# Designing a nanobody against a bacterial DUF6883 protein

How does a binder cover a surface where hydrophobic side chains lie among charged ones? Shielding nonpolar groups from water is favorable, but stripping water from a charge carries a cost that a partner must repay. Our target, a bacterial DUF6883 domain-containing protein, poses this problem.

Target sequence: MQLPNASAAIVDRAKLTDYCLNPEHPRGRHKARVFAAVLGLGPADADMLQRALIEAAQDYEAVPTGTNAFGELYTIDFPLSGPRGRATIRSNWIAPRGEKRPRFVTCYLREAESSTRLS

Starting nanobody: EVQLVESGGGLVQPGGSLTLSCAASGSTSIIDIMAWYRQAPGKKRELVAGIYRDGSATYMDSVKGRFTISRDNAKNSVYLQMNSLRAEDTAVYYCAAISLGGLGPDYWGQGTLVTVSS

The two are predicted to dock like this:
């Protein structure tokens, strides 16, 4: 299905610069290291990743993954190319209760490198 | 590491008002969402209201129009203005924080008791 109200999706740039792409973040640095190693992306690429996430919210299938107290949860997987390579990105989204705009939660390279070759 | 300290609980008459405050300290830069939960005797803890960094707020249905959550990012504080209080609002109210990239609370305060009674 498509993410509800996907064209109005919110991607807070700070989640990219300060967390997903931040090699110094205590909890996010492992994600940031994988983005850098596999795709060649770092904090300076936050605008590009933000645009890619906004496009993915509109263009790729959203898989419902449940609900929590804040709203309905979705996963969107999409391909992304960077200077060093190409990978599948898994992104997590929430459609908050009482609000119309879905919100980006986090993203990371999907663990598919060991299974990227199909027979 | 984040510590949360609530204040402002007390005894109030039906129809009355009360303001809860919560101050965050420690590694506050990792906080994305601040929220108030409550737990009445014999009931599960439930979300009352949450507020994102950008000021967007969400509320449980039974408190919409009566409660207002607000946030002062410079003071790392969140507030819950509770108006038109009812007996069913009696509970221990907990401040909670959700880290960047997270979906649920990582940190909790000790709780503050709100009693709505004649």
């Amino acid at each position: 299905m498509q993410l509800p109200n996907a064209s109005a999706a919110i991607v807070d740039r700070a989640k990219l610069t300060d967390y997903c792409l931040n090699p110094e973040h205590p909890r996010g640095r492992h994600k940031a290291r994988v983005f850098a190693a596999v795709l060649g992306l770092g904090p300076a690429d936050a605008d590009m990743l933000q645009r890619a996430l906004i496009e993915a919210a509109q263009d790729y299938e959203a898989v419902p993954t449940g609900t929590n107290a804040f709203g309905e949860l979705y996963t969107i997987d999409f391909p992304l190319s960077g200077p060093r390579g190409r990978a599948t990105i898994r992104s997590n989204w929430i459609a908050p209760r009482g609000e119309k705009r879905p919100r980006f939660v986090t993203c990371y390279l999907r663990e598919a490198e060991s299974s990227t070759r199909l027979s | 590491e984040v510590q949360l300290v609530e204040s402002g609980g007390g005894l109030v008459q039906p129809g009355g008002s009360l303001t809860l405050s919560c101050a965050a300290s420690g590694s506050t830069s990792i906080i994305d969402i601040m929220a108030w939960y409550r737990q009445a005797p014999g009931k599960k803890r439930e979300l009352v209201a949450g507020i994102y960094r950008d000021g967007s707020a969400t509320y449980m249905d039974s408190v919409k129009g009566r409660f207002t959550i607000s946030r002062d990012n410079a003071k790392n504080s969140v507030y819950l203005q509770m108006n038109s209080l009812r007996a069913e609002d009696t509970a221990v109210y907990y401040c909670a924080a959700i880290s960047l990239g997270g979906l649920g609370p990582d940190y909790w305060g000790q709780g503050t008791l709100v009693t709505v009674s004649s």

All structures and binding effects here are computed predictions, with no experimental measurements behind them. Numbering runs sequentially along each chain rather than by an antibody scheme.

Initially, binder I33, L47, T58 and I98 gather around target F70, while binder D32, D54 and D106 pair with target K15, R103 and R27, respectively. Each step tests a binder mutation on the incumbent, the best design so far.

## Step 1: G101R

What happens when a glycine in the CDR3 loop becomes arginine?

Prediction: G101R is inferior by the score, so the starting design stays. Glycine grazes target Y19, V105 and T106. Arginine hydrogen-bonds to Y19 but brings positive charge near target R27. Binder I30 gains contact with Y19, while binder T58 loses its hydrogen bond to the target R97 backbone. Repulsion and that loss may outweigh the gains.

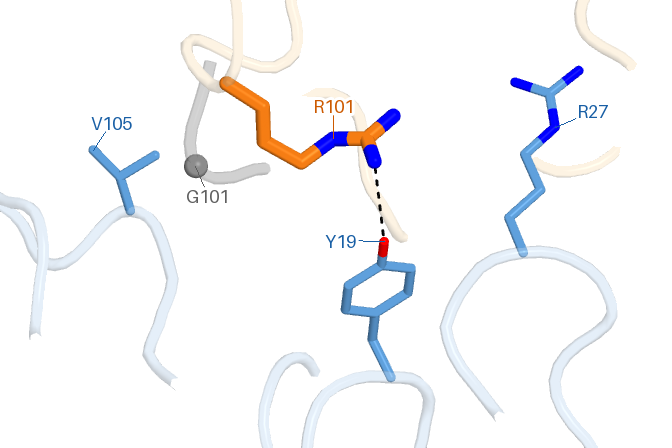
G101R near target Y19, R27 and V105, with the old binder laid onto the new pose (old side chain gray, new orange, target residues blue). Throughout, dashed lines are the polar contacts of just the one model drawn; the text follows the consensus of the predictions, so the two can differ.

## Step 2: D32Q

Can a neutral amide replace an acid in CDR1?

Prediction: D32Q is expected to diminish binding and is dropped. The salt bridge to target K15 becomes a hydrogen bond, suggesting that charge pairing matters here.

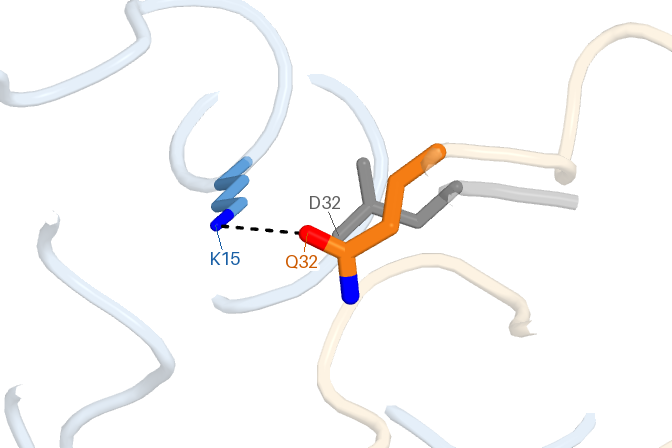
D32Q beside target K15.

## Step 3: S56G

What follows from removing a side chain in CDR2?

Prediction: S56G is superior by the score and becomes the incumbent. Serine hydrogen-bonds to target R103, whereas glycine only brushes it and target E99. Elsewhere, binder L100 gains contact with target K15. Glycine's flexibility may let the loop settle more comfortably, though the local contacts do not explain the gain.

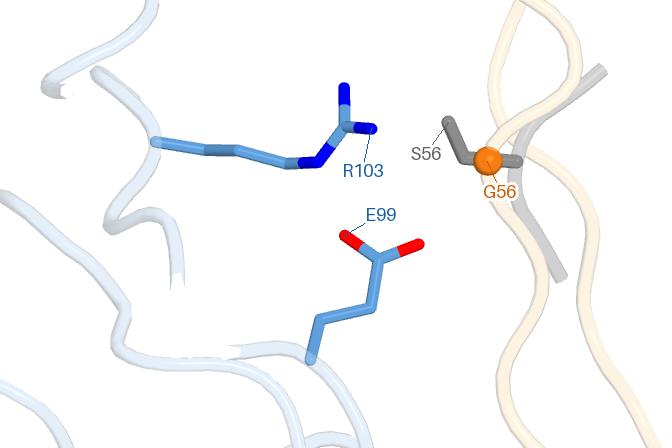
S56G with target E99 and R103.

## Step 4: G104E

How does CDR3 respond to an added negative charge?

Prediction: G104E is computed to boost binding and is carried forward. Glycine has no consistent partner, glutamate merely skims target N68, and binder L100 loses its contact with target K15. These changes leave the improvement unexplained.

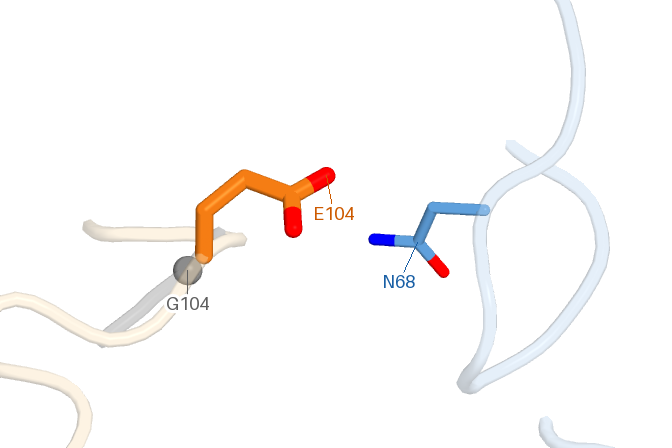
G104E near target N68.

## Step 5: D106Q

And if CDR3 gives up a negative charge?

Prediction: D106Q is about level by the score, and the incumbent stands. Aspartate forms a salt bridge with target R27, while glutamine finds no lasting contact. The bridge may only just repay the cost of shedding water.

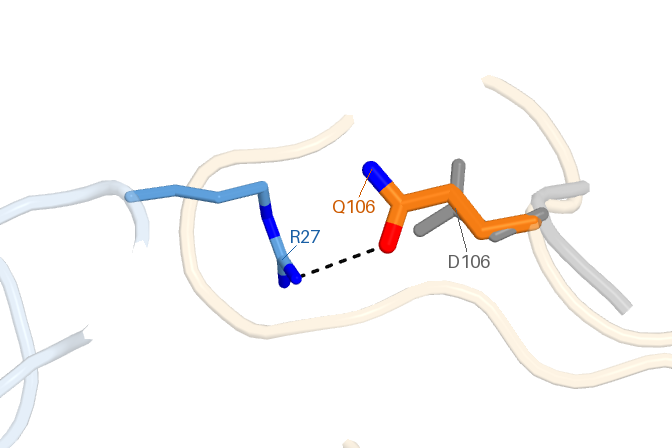
D106Q with target R27.

## Step 6: G102L

What does leucine do in place of a CDR3 glycine?

Prediction: G102L leaves modelled binding about the same and is set aside. A faint contact with target V105 gives way to packing against target R27. Binder L100 gains contact with target K15 and a backbone hydrogen bond to R27, but binder D106 loses its salt bridge. The gains and loss may cancel.

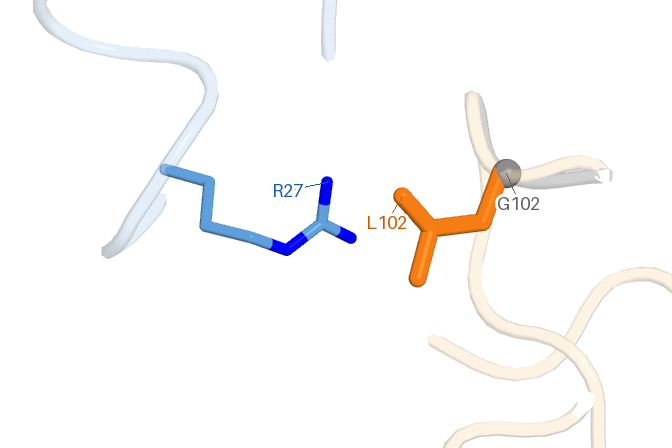
G102L beside target R27.

## Step 7: S99H

How does an imidazole ring compare with a hydroxyl in CDR3?

Prediction: S99H roughly ties the incumbent, which stays. Serine scarcely reaches target R27, whereas histidine rests against both it and target Y19. Binder D106 also packs against R27, yet the extra contact brings no evident benefit.

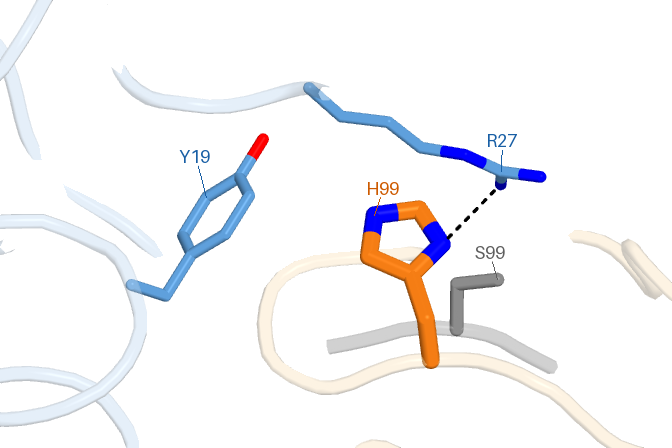
S99H with target Y19 and R27.

## Step 8: L100S

What if a CDR3 leucine becomes small and polar?

Prediction: L100S makes little difference by the score and is not kept. Serine, like leucine, lies against target Y19, so this contact seems not to require a large hydrophobic group.

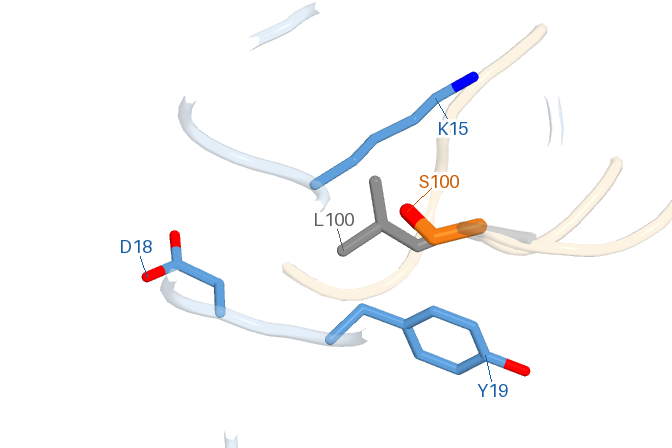
L100S among target K15, D18 and Y19.

## Step 9: L100I

Does different branching matter at the same position?

Prediction: With L100I, expected binding is essentially unchanged, and leucine remains. Isoleucine keeps the contact with target Y19 and adds target K15, again suggesting a tolerant position.

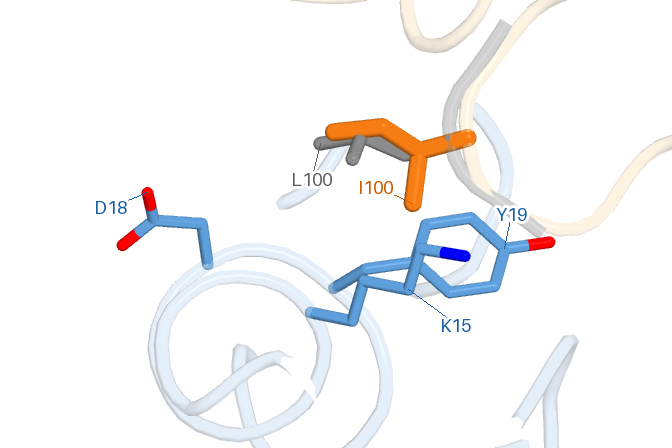
L100I among target K15, D18 and Y19.

## Step 10: Y52F

What is the hydroxyl of this CDR2 tyrosine worth?

Prediction: Y52F is comparable by the score, so tyrosine stays. Both rings lean on target R103, and phenylalanine also meets target P96. Binder L103 gains target I94 but loses target L73 and its backbone hydrogen bond to target N68. The hydroxyl appears dispensable.

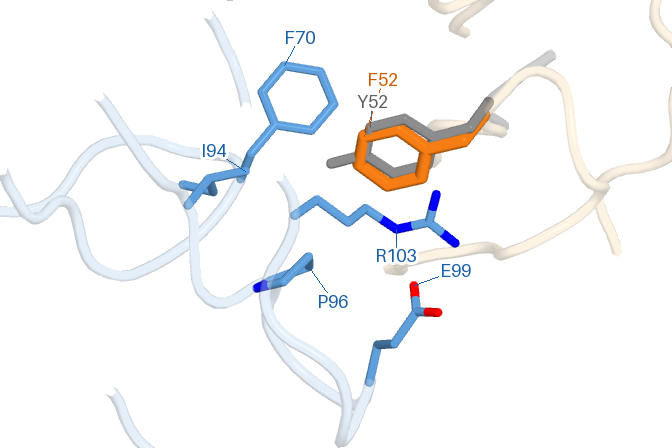
Y52F with target F70, I94, P96, E99 and R103.

## Step 11: L103T

Can threonine stand in for another CDR3 leucine?

Prediction: L103T hardly alters computed binding, and the incumbent holds. Either residue nestles against target L73 and V105 and hydrogen-bonds through its backbone to target N68. Those preserved contacts plausibly explain the tie.

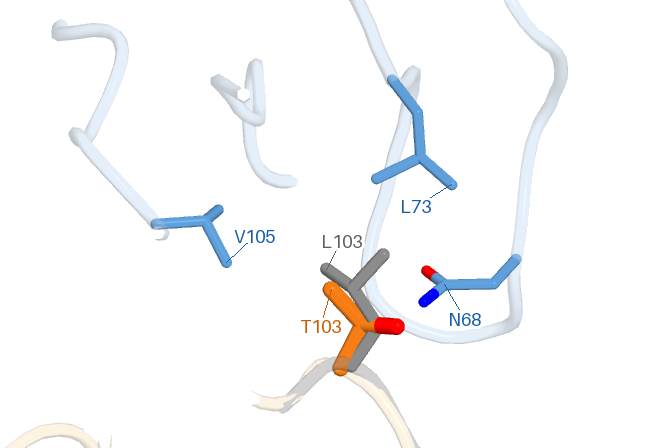
L103T with target N68, L73 and V105.

## Step 12: D54L

What happens when a CDR2 acid turns hydrophobic?

Prediction: The D54L design is predicted to bind more tightly and becomes the incumbent. Aspartate's salt bridge to target R103 disappears, and leucine settles against target D12. Binder R53 now forms a salt bridge with D12, while the backbones of binder G55 and A57 hydrogen-bond to target R103 and E99, respectively. Binder L100 loses contact with target Y19. Leucine may seat the loop so that its neighbors make better polar contacts.

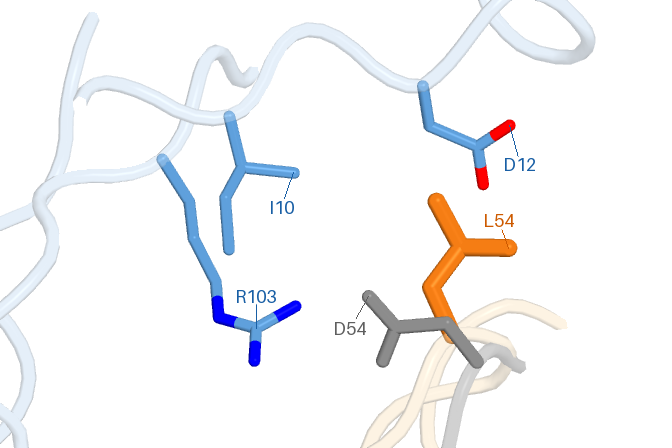
D54L with target I10, D12 and R103.

## Step 13: I98M

How does flexible methionine fare in place of a CDR3 isoleucine?

Prediction: I98M is far inferior by the score and is rejected. Both residues contact target F70, but binder L100 loses its packing against target A14. Isoleucine's branched shape may support the loop, although the contacts hardly account for so large a drop.

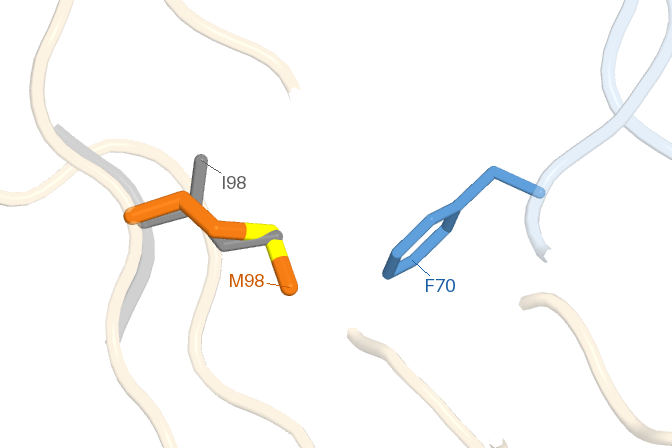
I98M beside target F70.

## Step 14: D106Q

Does neutralizing this CDR3 acid play out differently now that CDR2 has changed?

Prediction: D106Q again leaves expected binding about where it was, and aspartate stays. The salt bridge to target R27 goes unreplaced, supporting the inference that it contributes little overall.

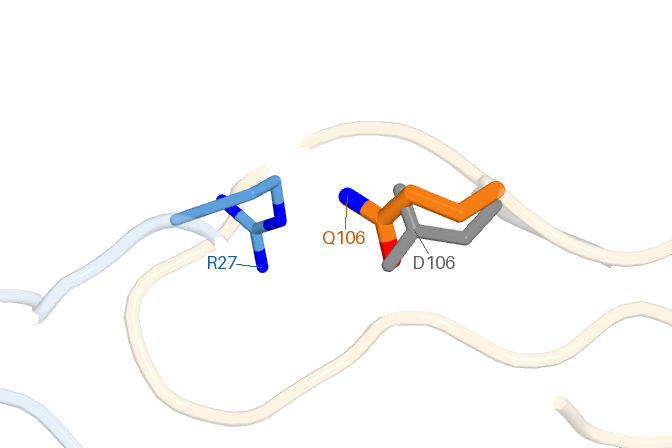
D106Q near target R27.

## Step 15: L54H

What about histidine at position 54 of CDR2?

Prediction: The L54H design is predicted to bind far more weakly, so leucine is retained. Close packing against target D12 fades to a glancing touch. Since leucine outperforms both aspartate and histidine, its shape and nonpolar character probably matter beyond simply removing a negative charge.

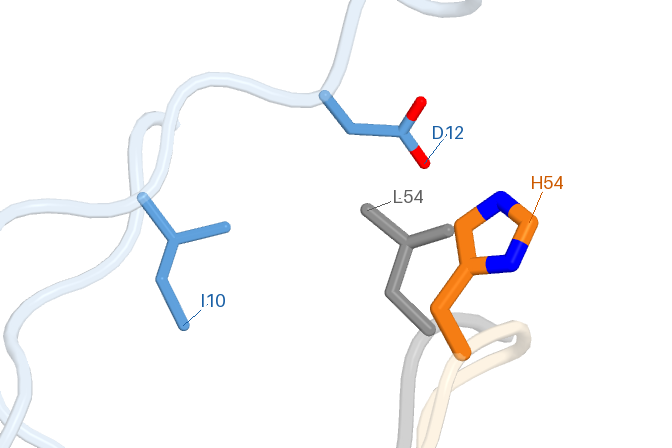
L54H with target I10 and D12.

## Step 16: G102L

How does leucine at CDR3 position 102 suit the present incumbent?

Prediction: G102L is once more about even by the score and is not adopted. Glycine grazes target V105, and leucine adds only a light touch on target R27, apparently too little to matter.

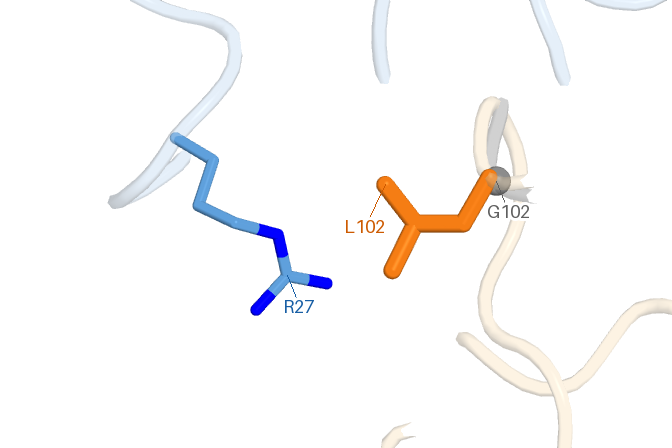
G102L near target R27 and V105.

## Step 17: A35V

What comes of enlarging a CDR1 alanine?

Prediction: A35V is expected to diminish binding, and alanine stays. Valine presses against target F70, which alanine only brushes, but binder I33 loses its own contact with that ring. The added bulk may disturb an existing fit.

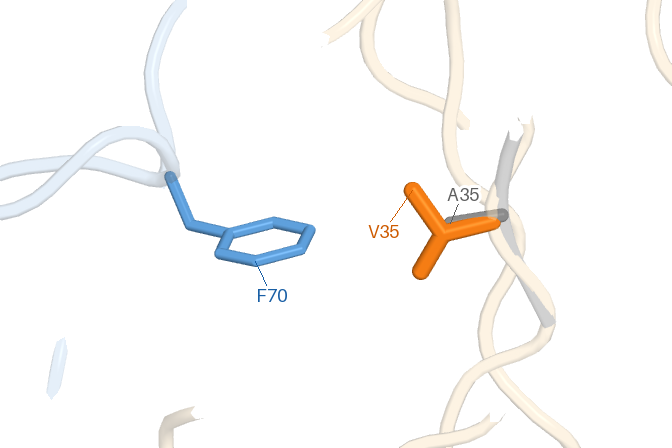
A35V beside target F70.

## The resulting design

The overall best design is D54L+S56G+G104E, which is far superior to the start by the score and has a confidently predicted interface.

Final sequence: EVQLVESGGGLVQPGGSLTLSCAASGSTSIIDIMAWYRQAPGKKRELVAGIYRLGGATYMDSVKGRFTISRDNAKNSVYLQMNSLRAEDTAVYYCAAISLGGLEPDYWGQGTLVTVSS

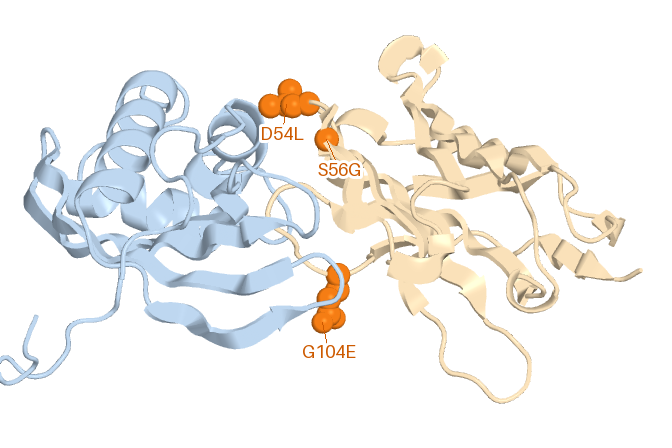
The final complex, with the target pale blue, the binder pale orange and the side chains that differ from the start as orange spheres.

## What does this target want from a binder?

The predictions favor a close fit around target F70, supplied by binder I33, L47, T58 and I98. They prefer branched isoleucine at 98 and small alanine at nearby 35.

In CDR2, they favor nonpolar leucine at 54 and glycine at 56, with binder R53 pairing with target D12 and the backbone bonding to target E99 and R103. Either tyrosine or phenylalanine serves at 52.

The value of charge depends on its place. Binder D32 is favored opposite target K15, and binder E104 is favored for unclear reasons, whereas the bridge from binder D106 to target R27 appears optional. Binder positions 99, 100, 102 and 103 tolerate the substitutions tried, without clear gain.

The predictions argue against neutral glutamine at 32, valine at 35 and arginine at 101, and most strongly against methionine at 98 and histidine at 54.